# Mutating a nanobody against a Paenibacillus FeS cluster biogenesis protein

Our target, an FeS cluster biogenesis domain-containing protein from Paenibacillus: MMIQLTEAAEQKLKGKLSNSPGVIRLIHDSEGCGCVMSAVPGLEIIEQPGENDVALDTKASYPIYMSRNHEVFFEEALMLDLNSSGLHFRLSSTGQTYSTNVKLVDRRLKA

Our starting nanobody, numbered sequentially along the chain: QVQLQESGGGLVQPGGSLRLSCAASGTSSSLKDMGWYRQAPGKERELVASIFSRGSTLYAESVEGRFTISRDNVKNTLYLQMNSLKPEDTAMYYCRDYMRHSWGQGTQVTVSS

A model of the two together, with the target as the first chain:
Amino acid sequence: MMIQLTEAAEQKLKGKLSNSPGVIRLIHDSEGCGCVMSAVPGLEIIEQPGENDVALDTKASYPIYMSRNHEVFFEEALMLDLNSSGLHFRLSSTGQTYSTNVKLVDRRLKA
Amino acid sequence: QVQLQESGGGLVQPGGSLRLSCAASGTSSSLKDMGWYRQAPGKERELVASIFSRGSTLYAESVEGRFTISRDNVKNTLYLQMNSLKPEDTAMYYCRDYMRHSWGQGTQVTVSS
């Protein structure tokens, strides 16, 4: 499974990582509704990958992870771009667009 | 604003080849993250190929091994080399600039005997 980033998406994520340790994780977020069919893709910044996280194949300048549990929700070849507003991300595969409003949440907060 | 102009479409027999071009104007910046999309009658527009600023590429499964996307940053031109064309490749082909959220007007490719 691979993900390629446009320069705009890569630069925005790099800006959020900035001077703090962290890695990017792509998720299939079902936590808010408890319903797998209503889940949406999301991006997280986490301090380090967990035991169940795998690195996606990418040419990006930093690693991008996904939980093994979430692989079934995504196709093999993914692309991440910024949406037209530049505020959120557009996630697609070679076959479909998953979302044009993928949000980034920094989970590195200890409280 | 960038202006994208596709060319190189036409009528070709099955098994033939075409090379599409997408010329960019209205910007002094080089092309970076670009893609080719296509739309057949009665179908949604679909991704054919993308090329990224770091040089990586993505292809739709239906065209992998037959089509090659490339970019010439000196000429600000995106290319799609289409080999072993099939009737299923008949569509309007569109160039896209991802960073600028821009589309070309399209060029028709028709594969028919």

Every structure and outcome here is a computed prediction, with no laboratory assay behind it.

## Step 1: R54D+S56T

We begin in the nanobody's CDR2 loop. Arg54 forms a salt bridge with target Glu10 and touches Lys59, while Ser56 hydrogen-bonds to target Gln4. With R54D+S56T, the nanobody is predicted to bind far worse, so the starting sequence remains the working design.

The variant has no reliable placement on the target, leaving no new contacts to read. Aspartate may be repelled by Glu10, or threonine's extra methyl may crowd Gln4.

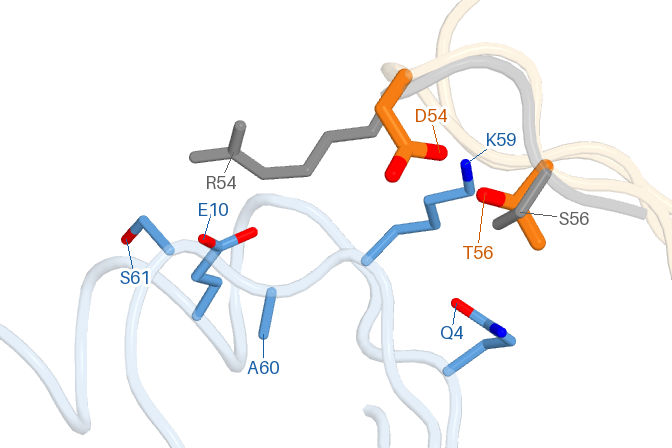
R54D+S56T overlaid on the earlier pose, with old side chains gray, new ones orange, and target residues, including Gln4, Glu10 and Lys59, blue. In every panel, a dashed line is a polar contact in that particular model; the text counts only contacts that most of the models share.

## Step 2: S50F+Y59D

Both of these CDR2 residues make only glancing contact, Ser50 with target Met79 and Tyr59 with target Thr94. The variant is a much poorer predicted binder, and its position is uncertain. Phenylalanine may need more room than serine leaves, and losing the tyrosine ring could unsettle the nanobody itself.

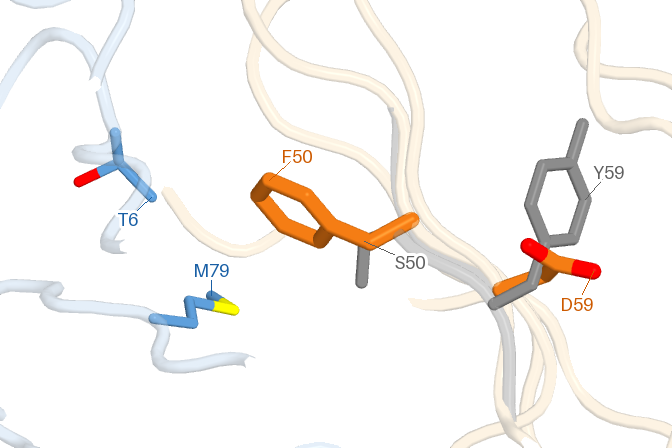
S50F+Y59D on the earlier pose, with target Thr6 and Met79.

## Step 3: R54D+H101R

Again aspartate replaces Arg54, the partner of target Glu10. In CDR3, arginine replaces His101, which hydrogen-bonds to the backbone of target Asn83 and lies against Asn83 and Ser84.

This pair is predicted to bind far worse, with no dependable arrangement. Both variants carrying R54D have now fared badly, although arginine could also be too long to reproduce histidine's hydrogen bond.

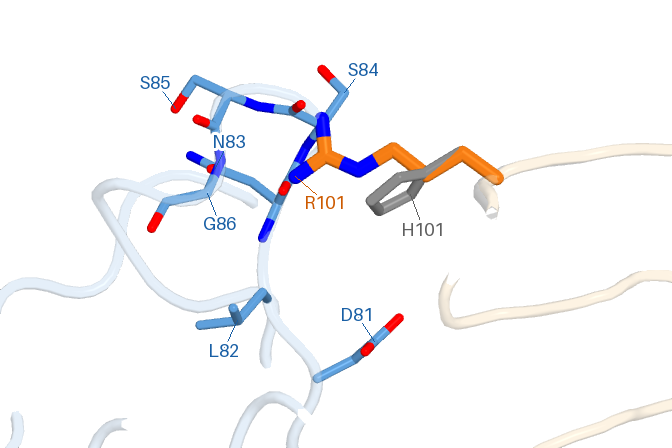
H101R on the earlier pose, with target Asn83 and Ser84.

## Step 4: F52W+R54Y

Phe52, in CDR2, lies across target Gln4, Leu5, Thr6 and Met79. Here it grows to tryptophan, while Arg54 trades its salt bridge to Glu10 for a tyrosine ring. We get a far poorer predicted binder that finds no clear seat. Perhaps this surface cannot accommodate the added aromatic bulk.

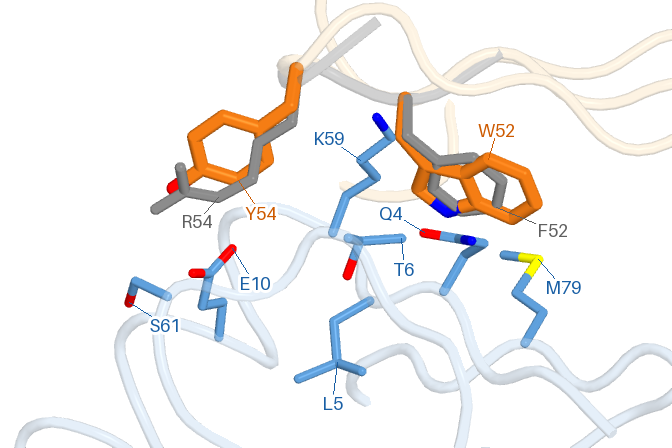
F52W+R54Y on the earlier pose, with target Gln4, Thr6, Glu10 and Met79.

## Step 5: D33M+Y59H

Now to CDR1, where Asp33 touches target Thr6 and hydrogen-bonds to the backbone of Glu7. Its mutation comes with one at Tyr59, which grazes target Thr94. The result is predicted to bind much worse and cannot be placed reliably. A backbone NH needs an acceptor, and methionine is probably a weak substitute for a carboxylate.

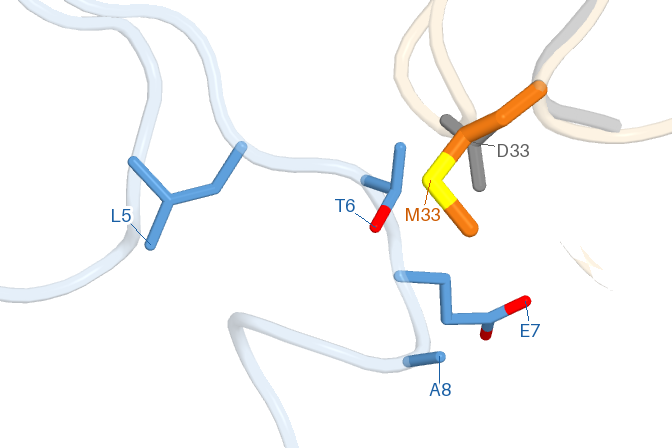
D33M on the earlier pose, with target Thr6 and Glu7.

## Step 6: K32N+Y98D

Lys32, in CDR1, makes a salt bridge with target Glu7. Tyr98, in CDR3, rests against target Thr6 and Met79. Replacing both gives a far poorer predicted binder with no settled orientation. Together the mutations remove a positive charge and add a negative one near target Glu7 and Asp81, which plausibly matters, as may the lost ring.

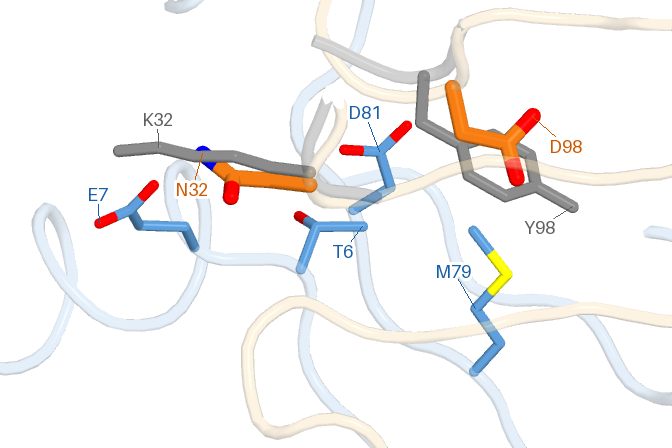
K32N+Y98D on the earlier pose, with target Glu7, Met79 and Asp81.

## Step 7: S53R+H101R

Ser53, in CDR2, just brushes target Glu7, and His101 holds the backbone of target Asn83. With arginine at both positions, the nanobody is predicted to bind far worse. No trustworthy complex emerges. Positive charge near an acidic surface is evidently no guarantee, perhaps because long side chains also need space.

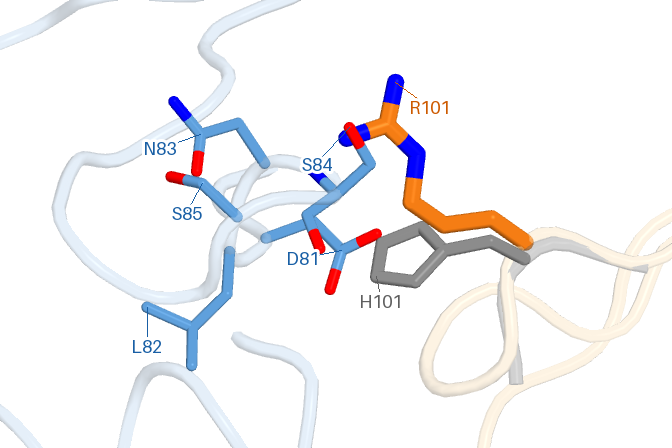
H101R on the earlier pose, with target Asp81, Asn83 and Ser84.

## Step 8: S30G+S50A

Ser30, in CDR1, has no consistent contact with the target, and Ser50 only skims target Met79. This variant is predicted to bind better, and it becomes the working design.

Neither Gly30 nor Ala50 touches the target consistently. Elsewhere, Tyr98 gains contact with target Asp81, while Lys32 and His101 lose their close packing against target Glu7 and Asn83, respectively. These shifts do not clearly explain the gain. Smaller residues may let the loops settle differently, but we cannot credit either mutation alone.

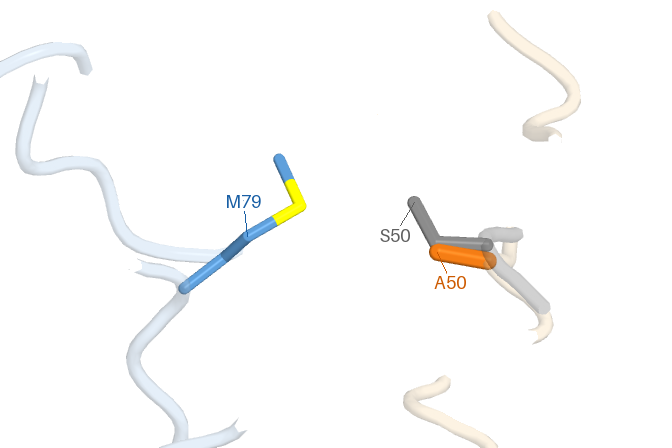
S50A with target Met79.

## Step 9: D33N+Y59D

Asp33 hydrogen-bonds to the backbone of target Glu7, yet also sits near that residue's negative side chain. Asparagine removes the like charge, and Tyr59, at the edge of target Thr94, becomes aspartate.

Against the new working design, this is a much poorer predicted binder, with no clear placement. A neutral amide may accept the hydrogen bond less strongly, or Y59D may be responsible.

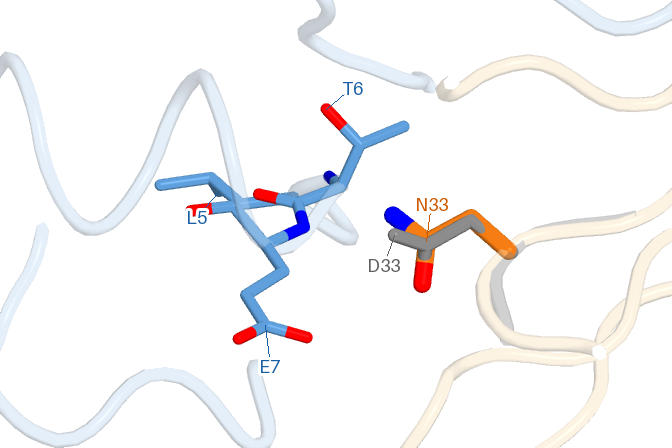
D33N on the earlier pose, with target Thr6 and Glu7.

## Step 10: D33G+Y59S

Next, the same positions shrink. Asp33 gives up the side chain that meets target Thr6 and Glu7, and Tyr59 the ring near Thr94. The nanobody is predicted to bind far worse, and its location is unresolved. Glycine has no side chain to hydrogen-bond with, which could outweigh any relief from repulsion.

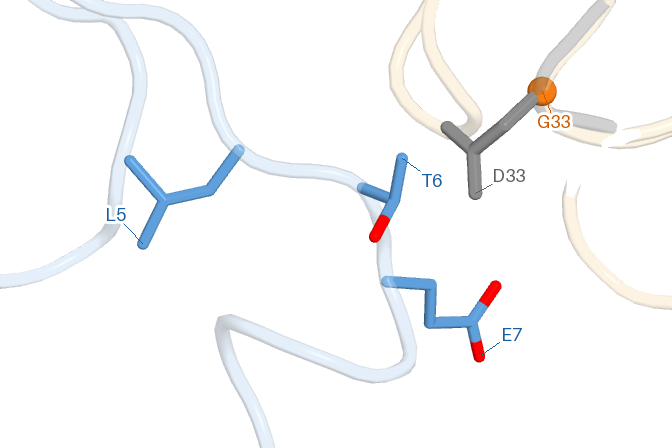
D33G on the earlier pose, with target Leu5, Thr6 and Glu7.

## Step 11: D33Y+F52Y

Asp33 and Phe52 both touch target Thr6, with Phe52 also covering Gln4, Leu5 and Met79. Making both tyrosine yields a far poorer predicted binder without a dependable pose. A ring at 33 probably disrupts the backbone hydrogen bond, and a hydroxyl at 52 could be buried without a partner.

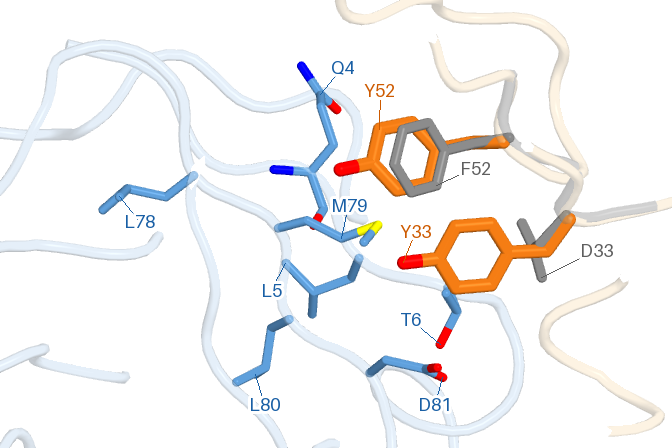
D33Y+F52Y on the earlier pose, with target Gln4, Thr6 and Met79.

## Step 12: R54W+Y98S

Here Arg54, beside target Glu10 and Lys59, becomes tryptophan. Tyr98, now spanning target Thr6, Met79 and Asp81, becomes serine. The combination is predicted to bind much worse, and no convincing complex forms. Serine cannot cover what tyrosine does, and position 54 may be ill suited to rings.

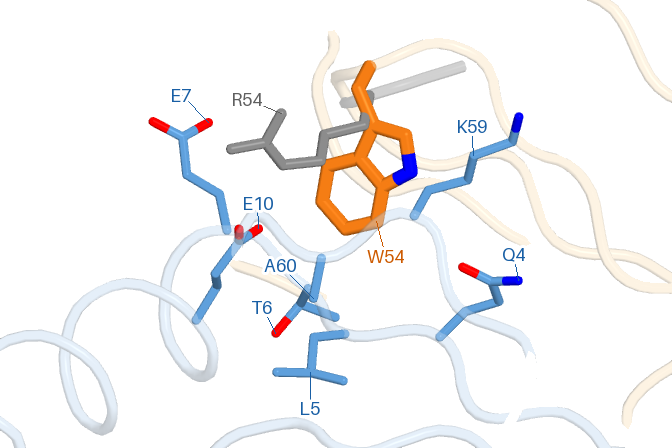
R54W on the earlier pose, with target Glu10 and Lys59.

## Step 13: F52Y+Y98K

These mutations alter both nanobody rings that meet target Thr6 and Met79. Once more we have a far poorer predicted binder of uncertain orientation. Lysine might in principle pair with target Asp81, but it lacks a flat face for Met79. The added hydroxyl at 52 also remains a suspect.

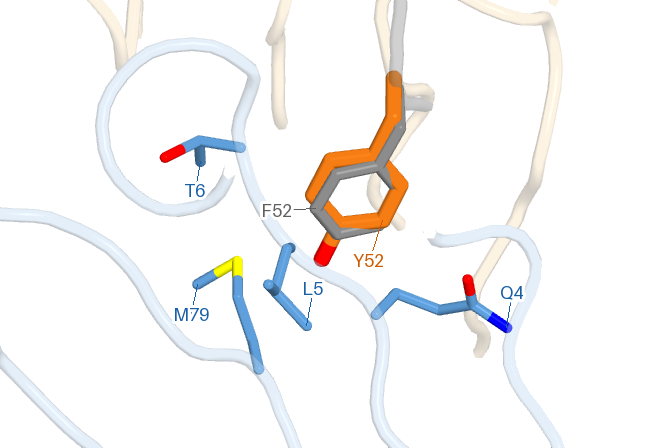
F52Y on the earlier pose, with target Gln4, Leu5, Thr6 and Met79.

## Step 14: R54K+L58R

Lysine keeps the charge with which Arg54 engages target Glu10. Arginine replaces CDR2's Leu58, which lies against target Met2, Gln4 and Met79. This design is predicted to bind far worse and lacks a reliable placement. Putting a charge between two methionines seems the likelier cost, although R54K is untested alone.

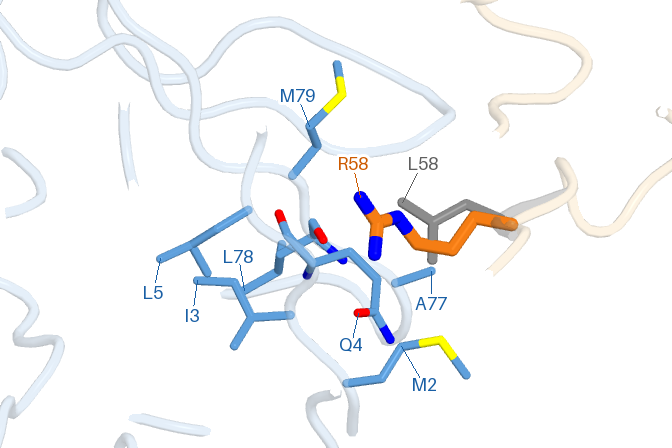
L58R on the earlier pose, with target Met2, Gln4 and Met79.

## Step 15: L58Y+Y59I

We stay with Leu58, on target Met2, Gln4 and Met79, and add its neighbor Tyr59, which lightly touches Thr94. The variant is a much poorer predicted binder with no settled position. Tyrosine may overfill leucine's space. Every variant lacking Tyr59 has also fared badly, which its slight contact does not explain.

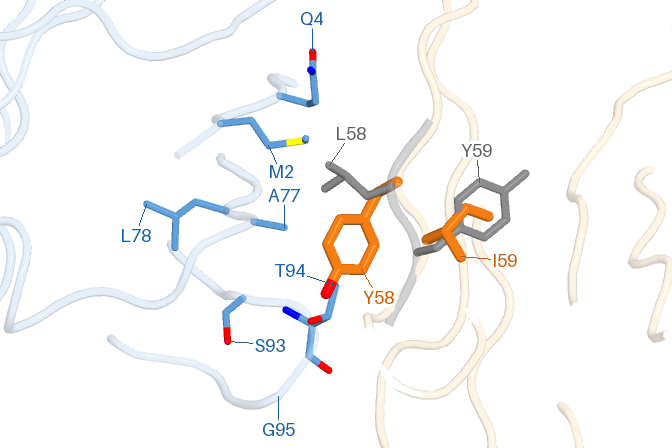
L58Y+Y59I on the earlier pose, with target Met2, Gln4 and Thr94.

## Step 16: D33N+Y98F

Both mutations are conservative. Asp33, at the backbone of target Glu7, loses its charge, and Tyr98, against target Thr6, Met79 and Asp81, loses its hydroxyl. The nanobody is predicted to bind far worse, with no trustworthy pose. Shape alone seems insufficient, so the carboxylate, the hydroxyl or both probably matter.

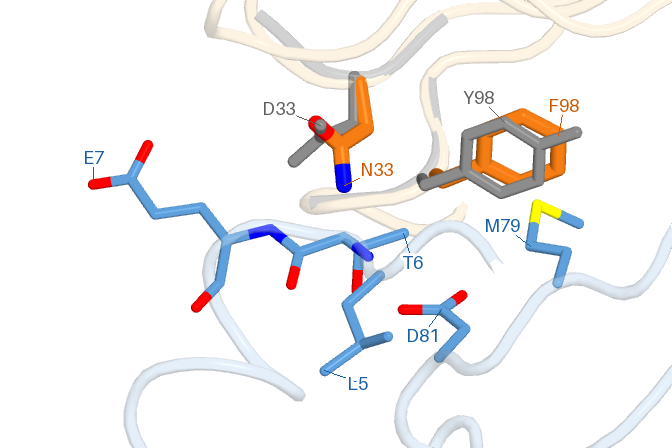
D33N+Y98F on the earlier pose, with target Glu7, Met79 and Asp81.

## Step 17: R54N+S56A

Arg54 bridges to target Glu10 and touches Lys59. Ser56 hydrogen-bonds to target Gln4 and now touches Lys59 too. Mutating both gives a better predicted binder, which becomes the working design.

Asn54 hydrogen-bonds to the backbone of target Lys59, and Ala56 still nestles against Gln4 and Lys59. The Glu10 salt bridge, the serine's hydrogen bond and Tyr98's contact with target Asp81 all disappear. So that salt bridge is dispensable here. Compact, neutral residues may suit this spot better than the charged or bulky ones tried, though the two contributions remain entangled.

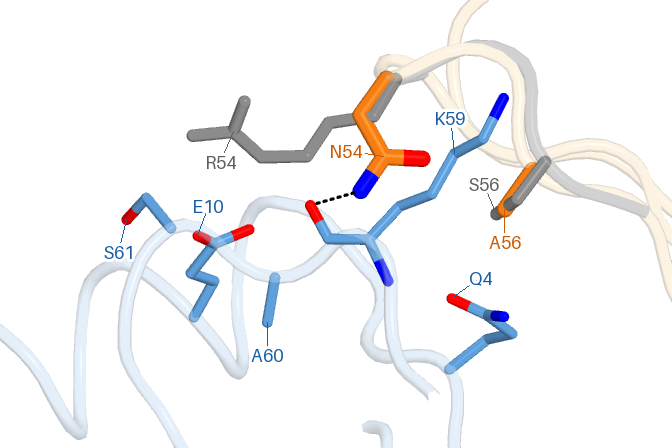
R54N+S56A with target Gln4, Glu10 and Lys59.

## Step 18: D33L+F52L

Leucine replaces both Asp33, at target Thr6 and Glu7, and Phe52, over target Gln4, Leu5, Thr6 and Met79. The variant is predicted to bind far worse and cannot be positioned reliably, so we discard it. Leucine offers neither a hydrogen-bond acceptor nor a broad ring, and either loss could account for this.

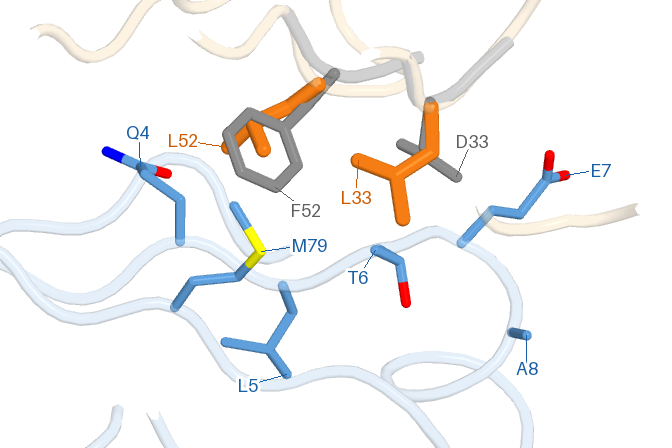
D33L+F52L on the earlier pose, with target Gln4, Thr6, Glu7 and Met79.

## The final design: S30G+S50A+R54N+S56A

The best design comes from step 17. It has a confidently modelled interface and is predicted to bind far better than the start.

Its sequence: QVQLQESGGGLVQPGGSLRLSCAASGTSSGLKDMGWYRQAPGKERELVAAIFSNGATLYAESVEGRFTISRDNVKNTLYLQMNSLKPEDTAMYYCRDYMRHSWGQGTQVTVSS

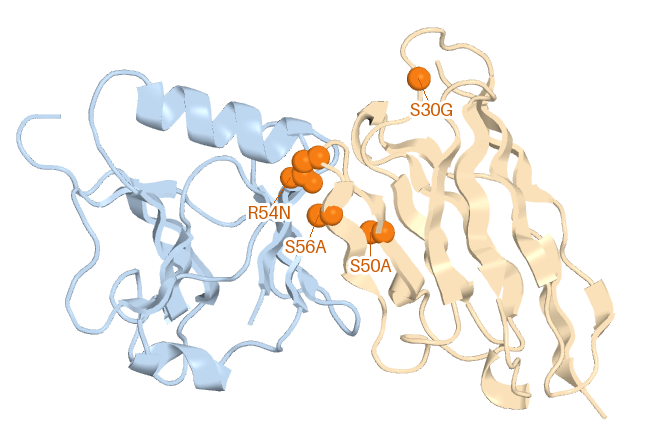
The whole final complex, target pale blue and nanobody pale orange, with side chains that differ from the start as orange spheres.

## What this target wants

The predictions favor close, mostly nonpolar cover for the target's strand residues Met2, Gln4, Leu5, Thr6 and Met79, supplied by the nanobody's Phe52, Leu58 and Tyr98. Around them, they favor well-placed polar groups: Lys32 pairing with target Glu7, and Asp33, Asn54 and His101 hydrogen-bonding to the backbones of target Glu7, Lys59 and Asn83, respectively. Framework Leu47 adds contact with target Thr94.

They also favor small side chains at nanobody positions 30, 50 and 56, and keeping Tyr59. They disfavor bulk at 50, rings or charged replacements at 54, arginine at 58 or 101, and every substitution tried for Asp33, Phe52 or Tyr98, even the conservative ones. Because mutations always come in pairs here, each single-position preference is an inference.